Side-chain substitutions in a nanobody designed against PTS component IIB

The target is the cellobiose-specific PTS system component IIB from the Terrabacteria group.

Target sequence: MTKIVLVCSAGMSTSLLMNKMEEYAQTIHLDLDVVAYPIAEVNEKGQDADVVFLGPQVRFNLNKVQQAFPDKPVEAINIQDYGMMNGKNVVKHALELLEKNRG

Starting nanobody, numbered sequentially rather than by an antibody scheme: QVQLQESGGGLVQPGGSLRLSCAASGFILRDYIMSWVRQAPGEGREWVSGIVPGTDLKDYADSVKGRFTIARDNVKNTLYLLMDSLKSDDTAVYYCAKLPSEDEEVPESEIHSWGQGTQVTVSS

This is the structural model for those sequences.
């Protein structure tokens, strides 16, 4: 089970991105759990996540969230992937980060 | 009513420059993620550049990085794409696109609002 938490200001516009991420995960037989939460809940909801991704509109919070979770990958989703709803690339990047973090 | 009107395209020689404009009405452009996307004949749409509200964080596709600049004018409610060192591969219809804010509930078909596009043709 790979757990990804997406952090956003309100969460609504990320549902298509999450669907695209789940579609790709199924094609590569990845057991994926992805959920979006508001930035205000990140300290509680990010505890069990393997990777925390921030949406571009909350990117200015990146350093604070990285400080809250120093032992796991925390990154902002790039504007291209978010804007084009490229869930495949977001999942691929999460797996790359997890591989580096094990190491 | 959200409306986006692209302009500034045209025929240029390789190495030339153009400035595209996207006049926005019905919303405050600064408050939204805005992108330029292009479509060459017979191809799908390719993301070119985007800009995030607030901090003016910008990004570009690798194929245009260093040659194109995205900018906005909040007084004129207008998005720009400054294109330098144009190549034949840049020939396409260029669209500006608006994403909804994160607190809006929209159907998938309304995730992007698009203009009609402006044609850029780079040929010797």
């Amino acid at each position: 089970m790979t757990k990804i938490v997406l952090v956003c200001s309100a969460g609504m516009s990320t549902s298509l991105l999450m669907n695209k991420m789940e579609e790709y995960a199924q094609t590569i037989h990845l057991d994926l759990d992805v959920v979006a939460y508001p930035i205000a809940e990140v300290n509680e909801k990010g505890q069990d996540a393997d990777v925390v991704f921030l949406g571009p509109q909350v990117r200015f919070n990146l350093n604070k969230v990285q400080q809250a979770f120093p032992d796991k990958p925390v990154e902002a989703i790039n504007i291209q992937d978010y804007g084009m709803m490229n869930g495949k690339n977001v999942v691929k990047h999460a797996l790359e980060l997890l591989e580096k973090n094990r190491g | 009513q959200v409306q986006l009107q692209e302009s500034g395209g045209g025929l240029v020689q390789p190495g030339g420059s153009l400035r595209l404009s996207c006049a926005a009405s019905g919303f405050i452009l600064r408050d939204y993620i805005m992108s330029w996307v292009r479509q060459a004949p017979g191809e799908g749409r390719e993301w070119v550049s985007g800009i995030v509200p607030g901090t003016d964080l910008k990004d570009y596709a690798d194929s245009v990085k260093g040659r194109f600049t995205i900018a906005r004018d909040n007084v004129k409610n207008t998005l720009y794409l400054l294109m330098d060192s144009l190549k034949s591969d840049d020939t396409a219809v260029y669209y500006c696109a608006k994403l909804p804010s994160e607190d809006e509930e929209v159907p998938e078909s309304e995730i992007h609002s698009w203009g009609q596009g402006t044609q850029v043709t780079v040929s010797s």

All structures and outcomes here are computed rather than measured, so each statement about binding is a prediction drawn from a modeled interface.

(1) The first candidate carries I33→R/L57→G. In the starting nanobody, I33 of CDR1 rests against target P56, Q57 and Y82, and L57 of CDR2 against target R59 and I79. The result is a large predicted loss, and the starting design remains the parent. No reliable pose emerges; burying a charge and removing a nonpolar side chain are both plausible causes.

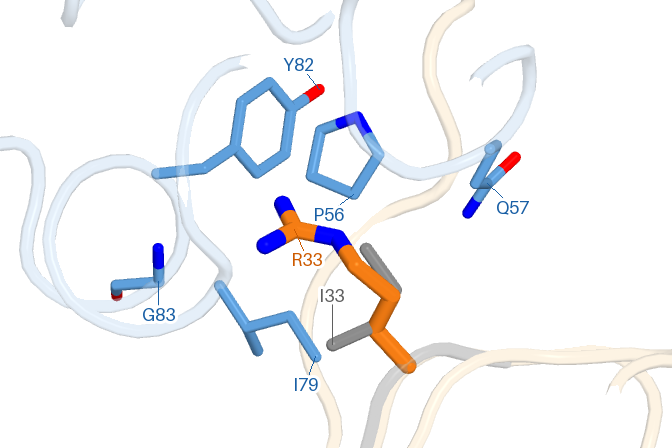
I33→R laid onto the parent's pose, with the old side chain gray, the new one orange and target P56, Q57, I79, Y82 and G83 blue. Dashes in these pictures mark polar contacts in a single prediction; some don't hold up in repeat predictions, and the text doesn't count them.

(2) I33→F alone replaces the isoleucine that meets target P56, Q57 and Y82. It is predicted to stabilize the complex, and this candidate becomes the parent. F33 lies against target I79, Y82 and G83, a patch that probably suits a sizeable hydrophobic group. Binder P53 gains a backbone hydrogen bond to target Q57, binder E102 leaves target S9 and Q57 for G11, and binder E108 comes near the like charge of target E23.

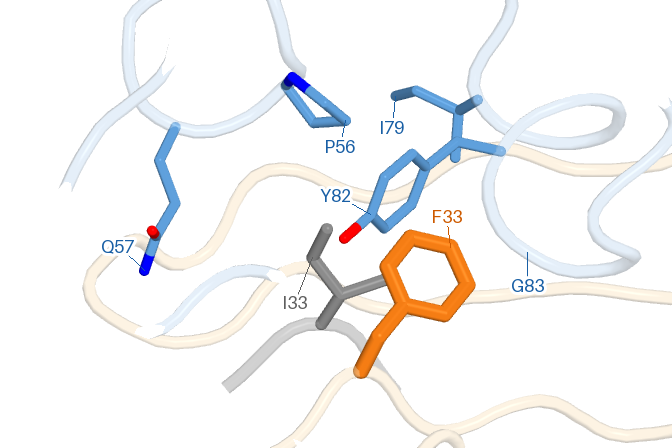
I33→F beside target P56, Q57, I79, Y82 and G83.

(3) S101→L/E108→D alters CDR3, where S101 only grazes target G11 and S13, and E108 forms a salt bridge with target K20 close to E23. A predicted gain follows, and both substitutions are kept. L101 is as peripheral as the serine was, while D108 has no lasting partner. Relief of repulsion from target E23 may outweigh the lost salt bridge, though neither substitution is tested alone.

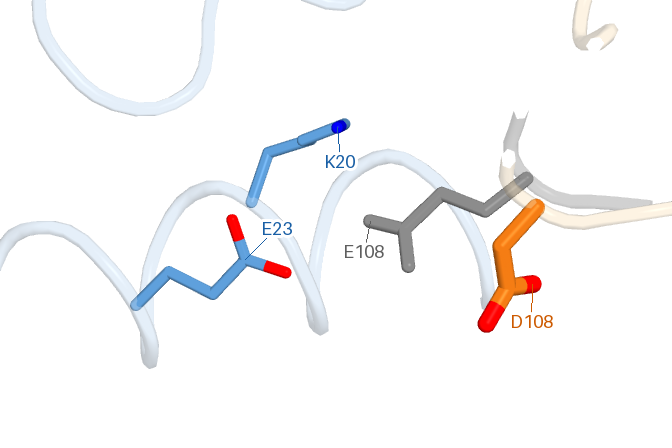
E108→D with target K20 and E23.

(4) L101→S/H112→F restores the serine near target G11 and S13 and replaces a CDR3 histidine that hydrogen-bonds to the target's G83 backbone and touches M84. Predicted binding is essentially unchanged, so the parent stays. F112 leans on target G83 and M84, and binder P100 gains a backbone hydrogen bond to target S13, which together may offset the missing histidine bond.

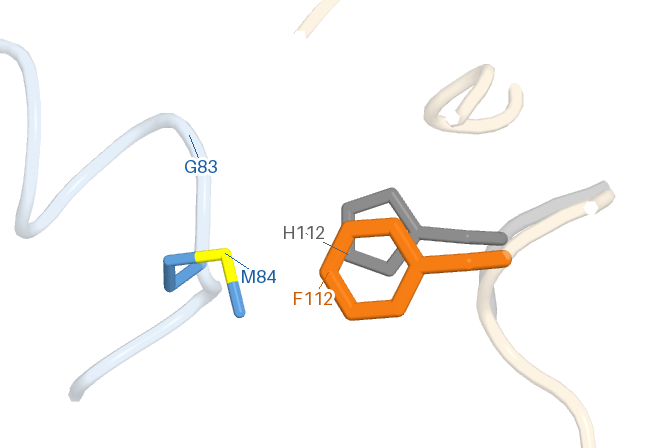
H112→F next to target G83 and M84.

(5) P100→S/L101→R changes two loosely engaged residues, the proline skirting target S13 and L16 and the leucine G11 and S13. The prediction shows no appreciable change, and neither is retained. S100 remains marginal, R101 meets target G11 as binder E102 loses its packing there, and binder D108 reaches target L16. These loop positions appear tolerant of varied chemistry.

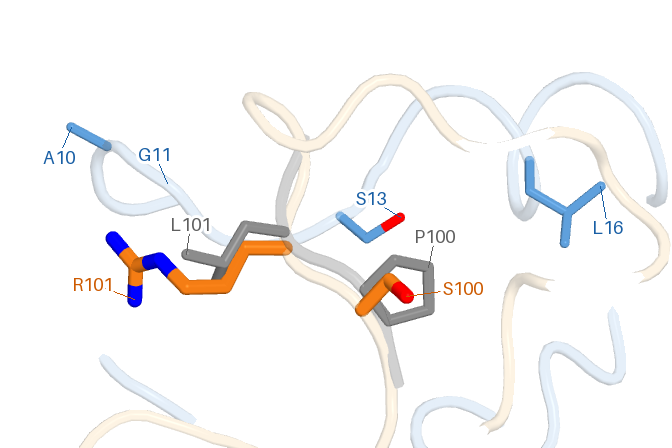
P100→S/L101→R near target A10, G11, S13 and L16.

(6) In L99→I/E102→D, the original leucine contacts target Y82 and M85. The glutamate sits in the target's G11–S15 segment, hydrogen-bonding to the T14 and S15 backbone, to the S15 side chain and, main chain to main chain, to G11. The pair is predicted to destabilize the complex and is dropped. I99 adds target G83, and binder L101 meets target G11. D102 keeps the backbone bonds but trades the target's S15 hydroxyl for that of T14 and packs against M12 and S13. The shorter acid may fit less well, but the contacts give no clear explanation.

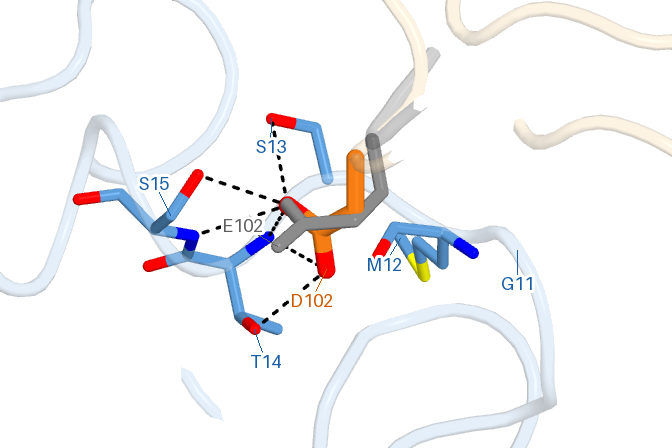
E102→D with target G11 through S15.

(7) F33→Y/L101→F adds a hydroxyl to the ring facing target I79, Y82 and G83, and enlarges the residue brushing G11 and S13. The predicted loss is large, leaving the parent in place. The complex cannot be modeled with confidence. A hydroxyl may be costly to bury in that patch, although F101 could also contribute.

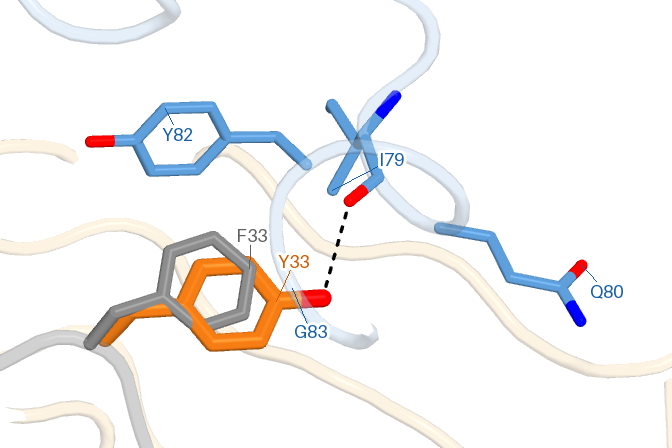
F33→Y beside target I79, Q80, Y82 and G83.

(8) V52→T/L57→V modifies CDR2, where V52 touches target P56, Q57 and I79, and L57 touches R59 and I79. This candidate gives a predicted loss and is set aside. Both new residues lose target I79 while keeping their other partners. Thinner nonpolar cover there seems to cost more than is recovered by binder W47 reaching target I79, binder E102 bonding to target T14, and binder D108 pairing with target K20.

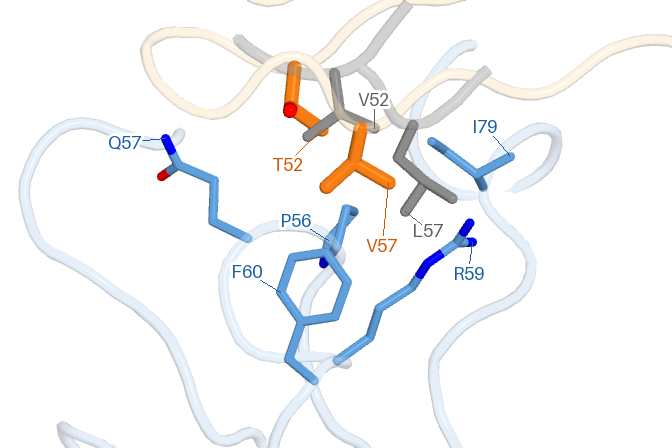
V52→T/L57→V with target P56, Q57, R59, F60 and I79.

(9) F33→T puts a small polar residue in place of the ring on target I79, Y82 and G83. It is predicted to destabilize the complex greatly and is not kept. No dependable pose is available, but as a lone substitution it suggests that position 33 needs more hydrophobic bulk than threonine offers.

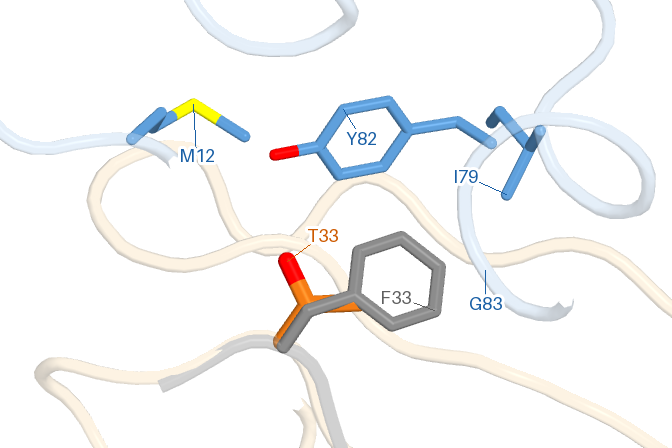
F33→T laid onto the parent's pose, near target M12, I79, Y82 and G83.

(10) V52→Y/L101→M exchanges the valine against target P56, Q57 and I79 and the leucine at the fringe of G11 and S13. A large predicted loss leaves the parent unchanged. The nanobody's placement becomes uncertain. Since position 101 has accepted varied residues, crowding by Y52 is the likelier cause.

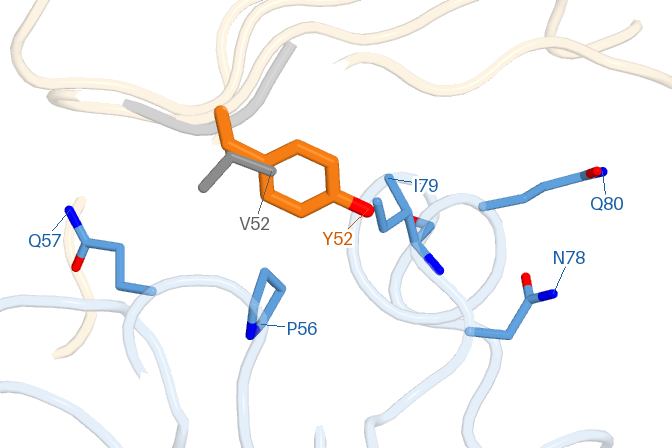
V52→Y laid onto the parent's pose, among target P56, Q57, N78, I79 and Q80.

(11) F33→K/E102→Q places a charge at the position facing target I79, Y82 and G83 and neutralizes the acid bonded to target T14 and S15. The candidate is discarded with a large predicted loss. Without a trustworthy pose, two explanations stay open: lysine may suit the nonpolar patch poorly, and an amide may engage backbone NH groups less well than a carboxylate.

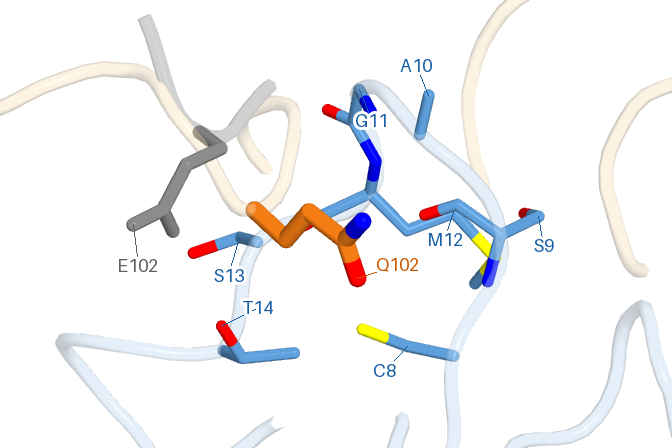
E102→Q laid onto the parent's pose, with target C8 through T14.

(12) D59→I/H112→L makes two polar residues aliphatic. D59 of CDR2 touches target I79, while H112 bonds to the target's G83 backbone and rests on M84. Strong destabilization is predicted, and the parent stands. No convincing pose shows why. Loss of the histidine bond seems insufficient by itself, because the F112 candidate also lacks it.

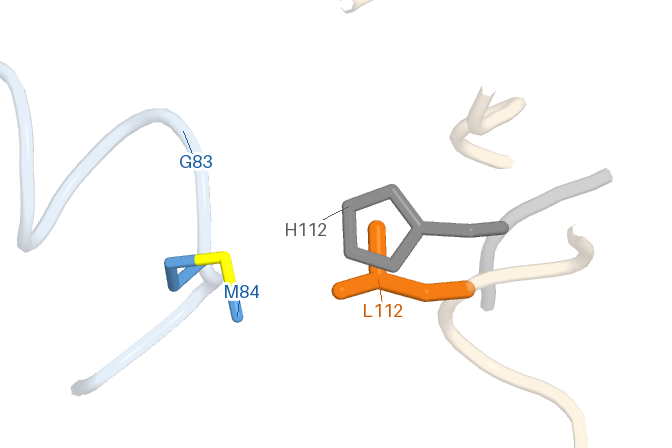
H112→L beside target G83 and M84.

(13) D59→F changes only the aspartate next to target I79. The outcome is a predicted loss, so D59 is retained. F59 spreads over target P56, R59 and I79, and binder W47 and E102 gain contacts, but binder V52 loses target P56 and binder L57 loses target I79. The ring apparently displaces more useful CDR2 packing.

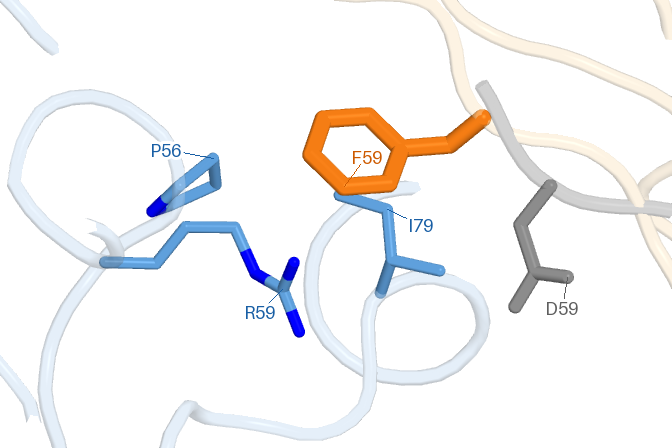
D59→F with target P56, R59 and I79.

(14) F33→L/I111→P replaces the ring on target I79, Y82 and G83 and a CDR3 isoleucine on target K20 and M85. Together they are predicted to stabilize the complex, and both carry forward. L33 retains only target G83, and P111 settles on target L16. Binder W47 reaches target I79, the binder's D108 backbone bonds to target K20, and binder E102 loses its packing on target S13. Proline may steady the loop while leucine preserves enough nonpolar bulk, but their effects cannot be separated.

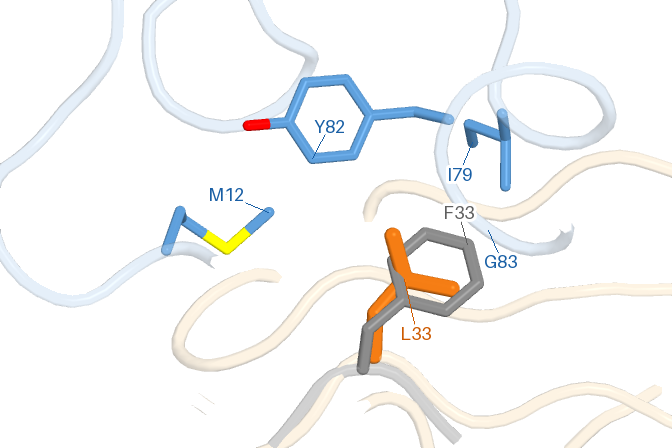
F33→L near target M12, I79, Y82 and G83.

(15) L101→H/D108→E acts on a leucine that scarcely reaches target G11 and S13, and on an aspartate that now touches target L16, bonds through its backbone to K20 and lies near E23. A predicted gain makes this candidate the parent. H101 contacts target G11, while E108 keeps the bond to target K20 and leaves L16 and E23. As in candidate 3, separation from E23 may matter more than the length of the acid, though H101 could also account for the gain.

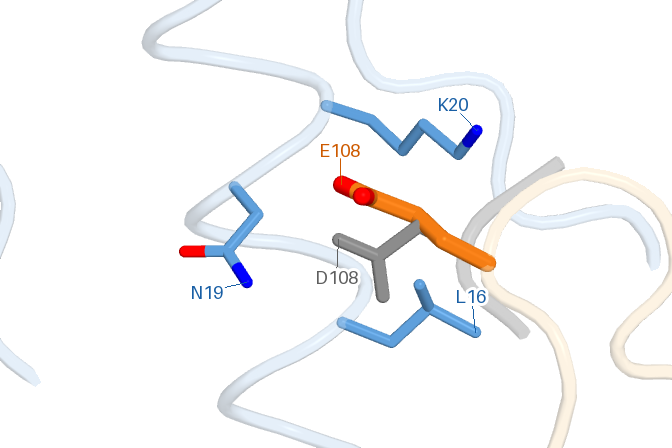
D108→E with target L16, N19 and K20.

(16) V52→W/L57→R enlarges two residues that share target P56 and I79, with V52 also on target Q57 and L57 on target R59. The predicted loss is large, and neither is adopted. No credible pose results. Tryptophan may crowd the site, as suspected for tyrosine, and arginine may be repelled by target R59.

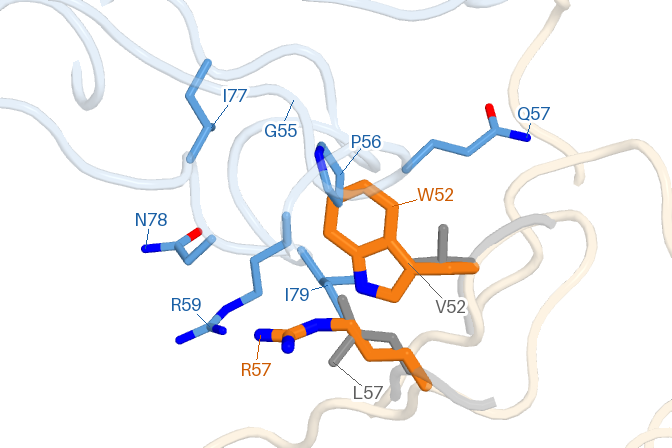
V52→W/L57→R laid onto the parent's pose, with target residues including P56, Q57, R59 and I79.

The best design overall is candidate 15, which differs from the start by I33→L/S101→H/I111→P. It shows a large predicted gain over the starting nanobody and has a confidently modeled interface.

Final sequence: QVQLQESGGGLVQPGGSLRLSCAASGFILRDYLMSWVRQAPGEGREWVSGIVPGTDLKDYADSVKGRFTIARDNVKNTLYLLMDSLKSDDTAVYYCAKLPHEDEEVPESEPHSWGQGTQVTVSS

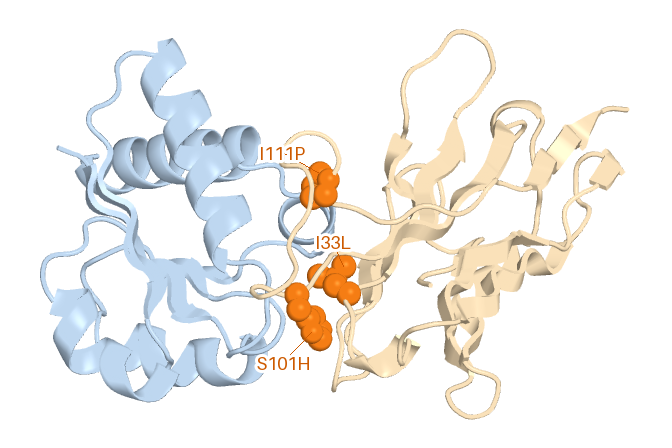
The final complex, with the target pale blue, the nanobody pale orange and side chains that differ from the start as orange spheres.

The predictions favor a binder that covers target P56 and the I79–M85 surface with nonpolar groups of fitting size. Binder position 33 does best with leucine or phenylalanine; threonine brings a large predicted loss, as do paired substitutions containing arginine, lysine or tyrosine. In CDR2, V52, L57 and D59 are favored around target I79, and candidates that trim this cluster or add aromatic bulk fare worse. Binder L99 covers target Y82 and M85, while framework V37, W47 and W114, which are never varied, meet target M84.

Among polar contacts, the models favor glutamate at binder position 102 for the target's G11–S15 segment, accompanied by backbone bonds from binder P53, P100 and E108 to target Q57, S13 and K20, respectively. Binder H112 bonds to target G83, though phenylalanine appears tolerated there. Position 101 is permissive, and the support for binder H101 and P111 comes only from paired substitutions. The predictions argue against polar groups at 33, large rings at 52 or 59, and a loop arrangement that holds the acid at 108 near target E23.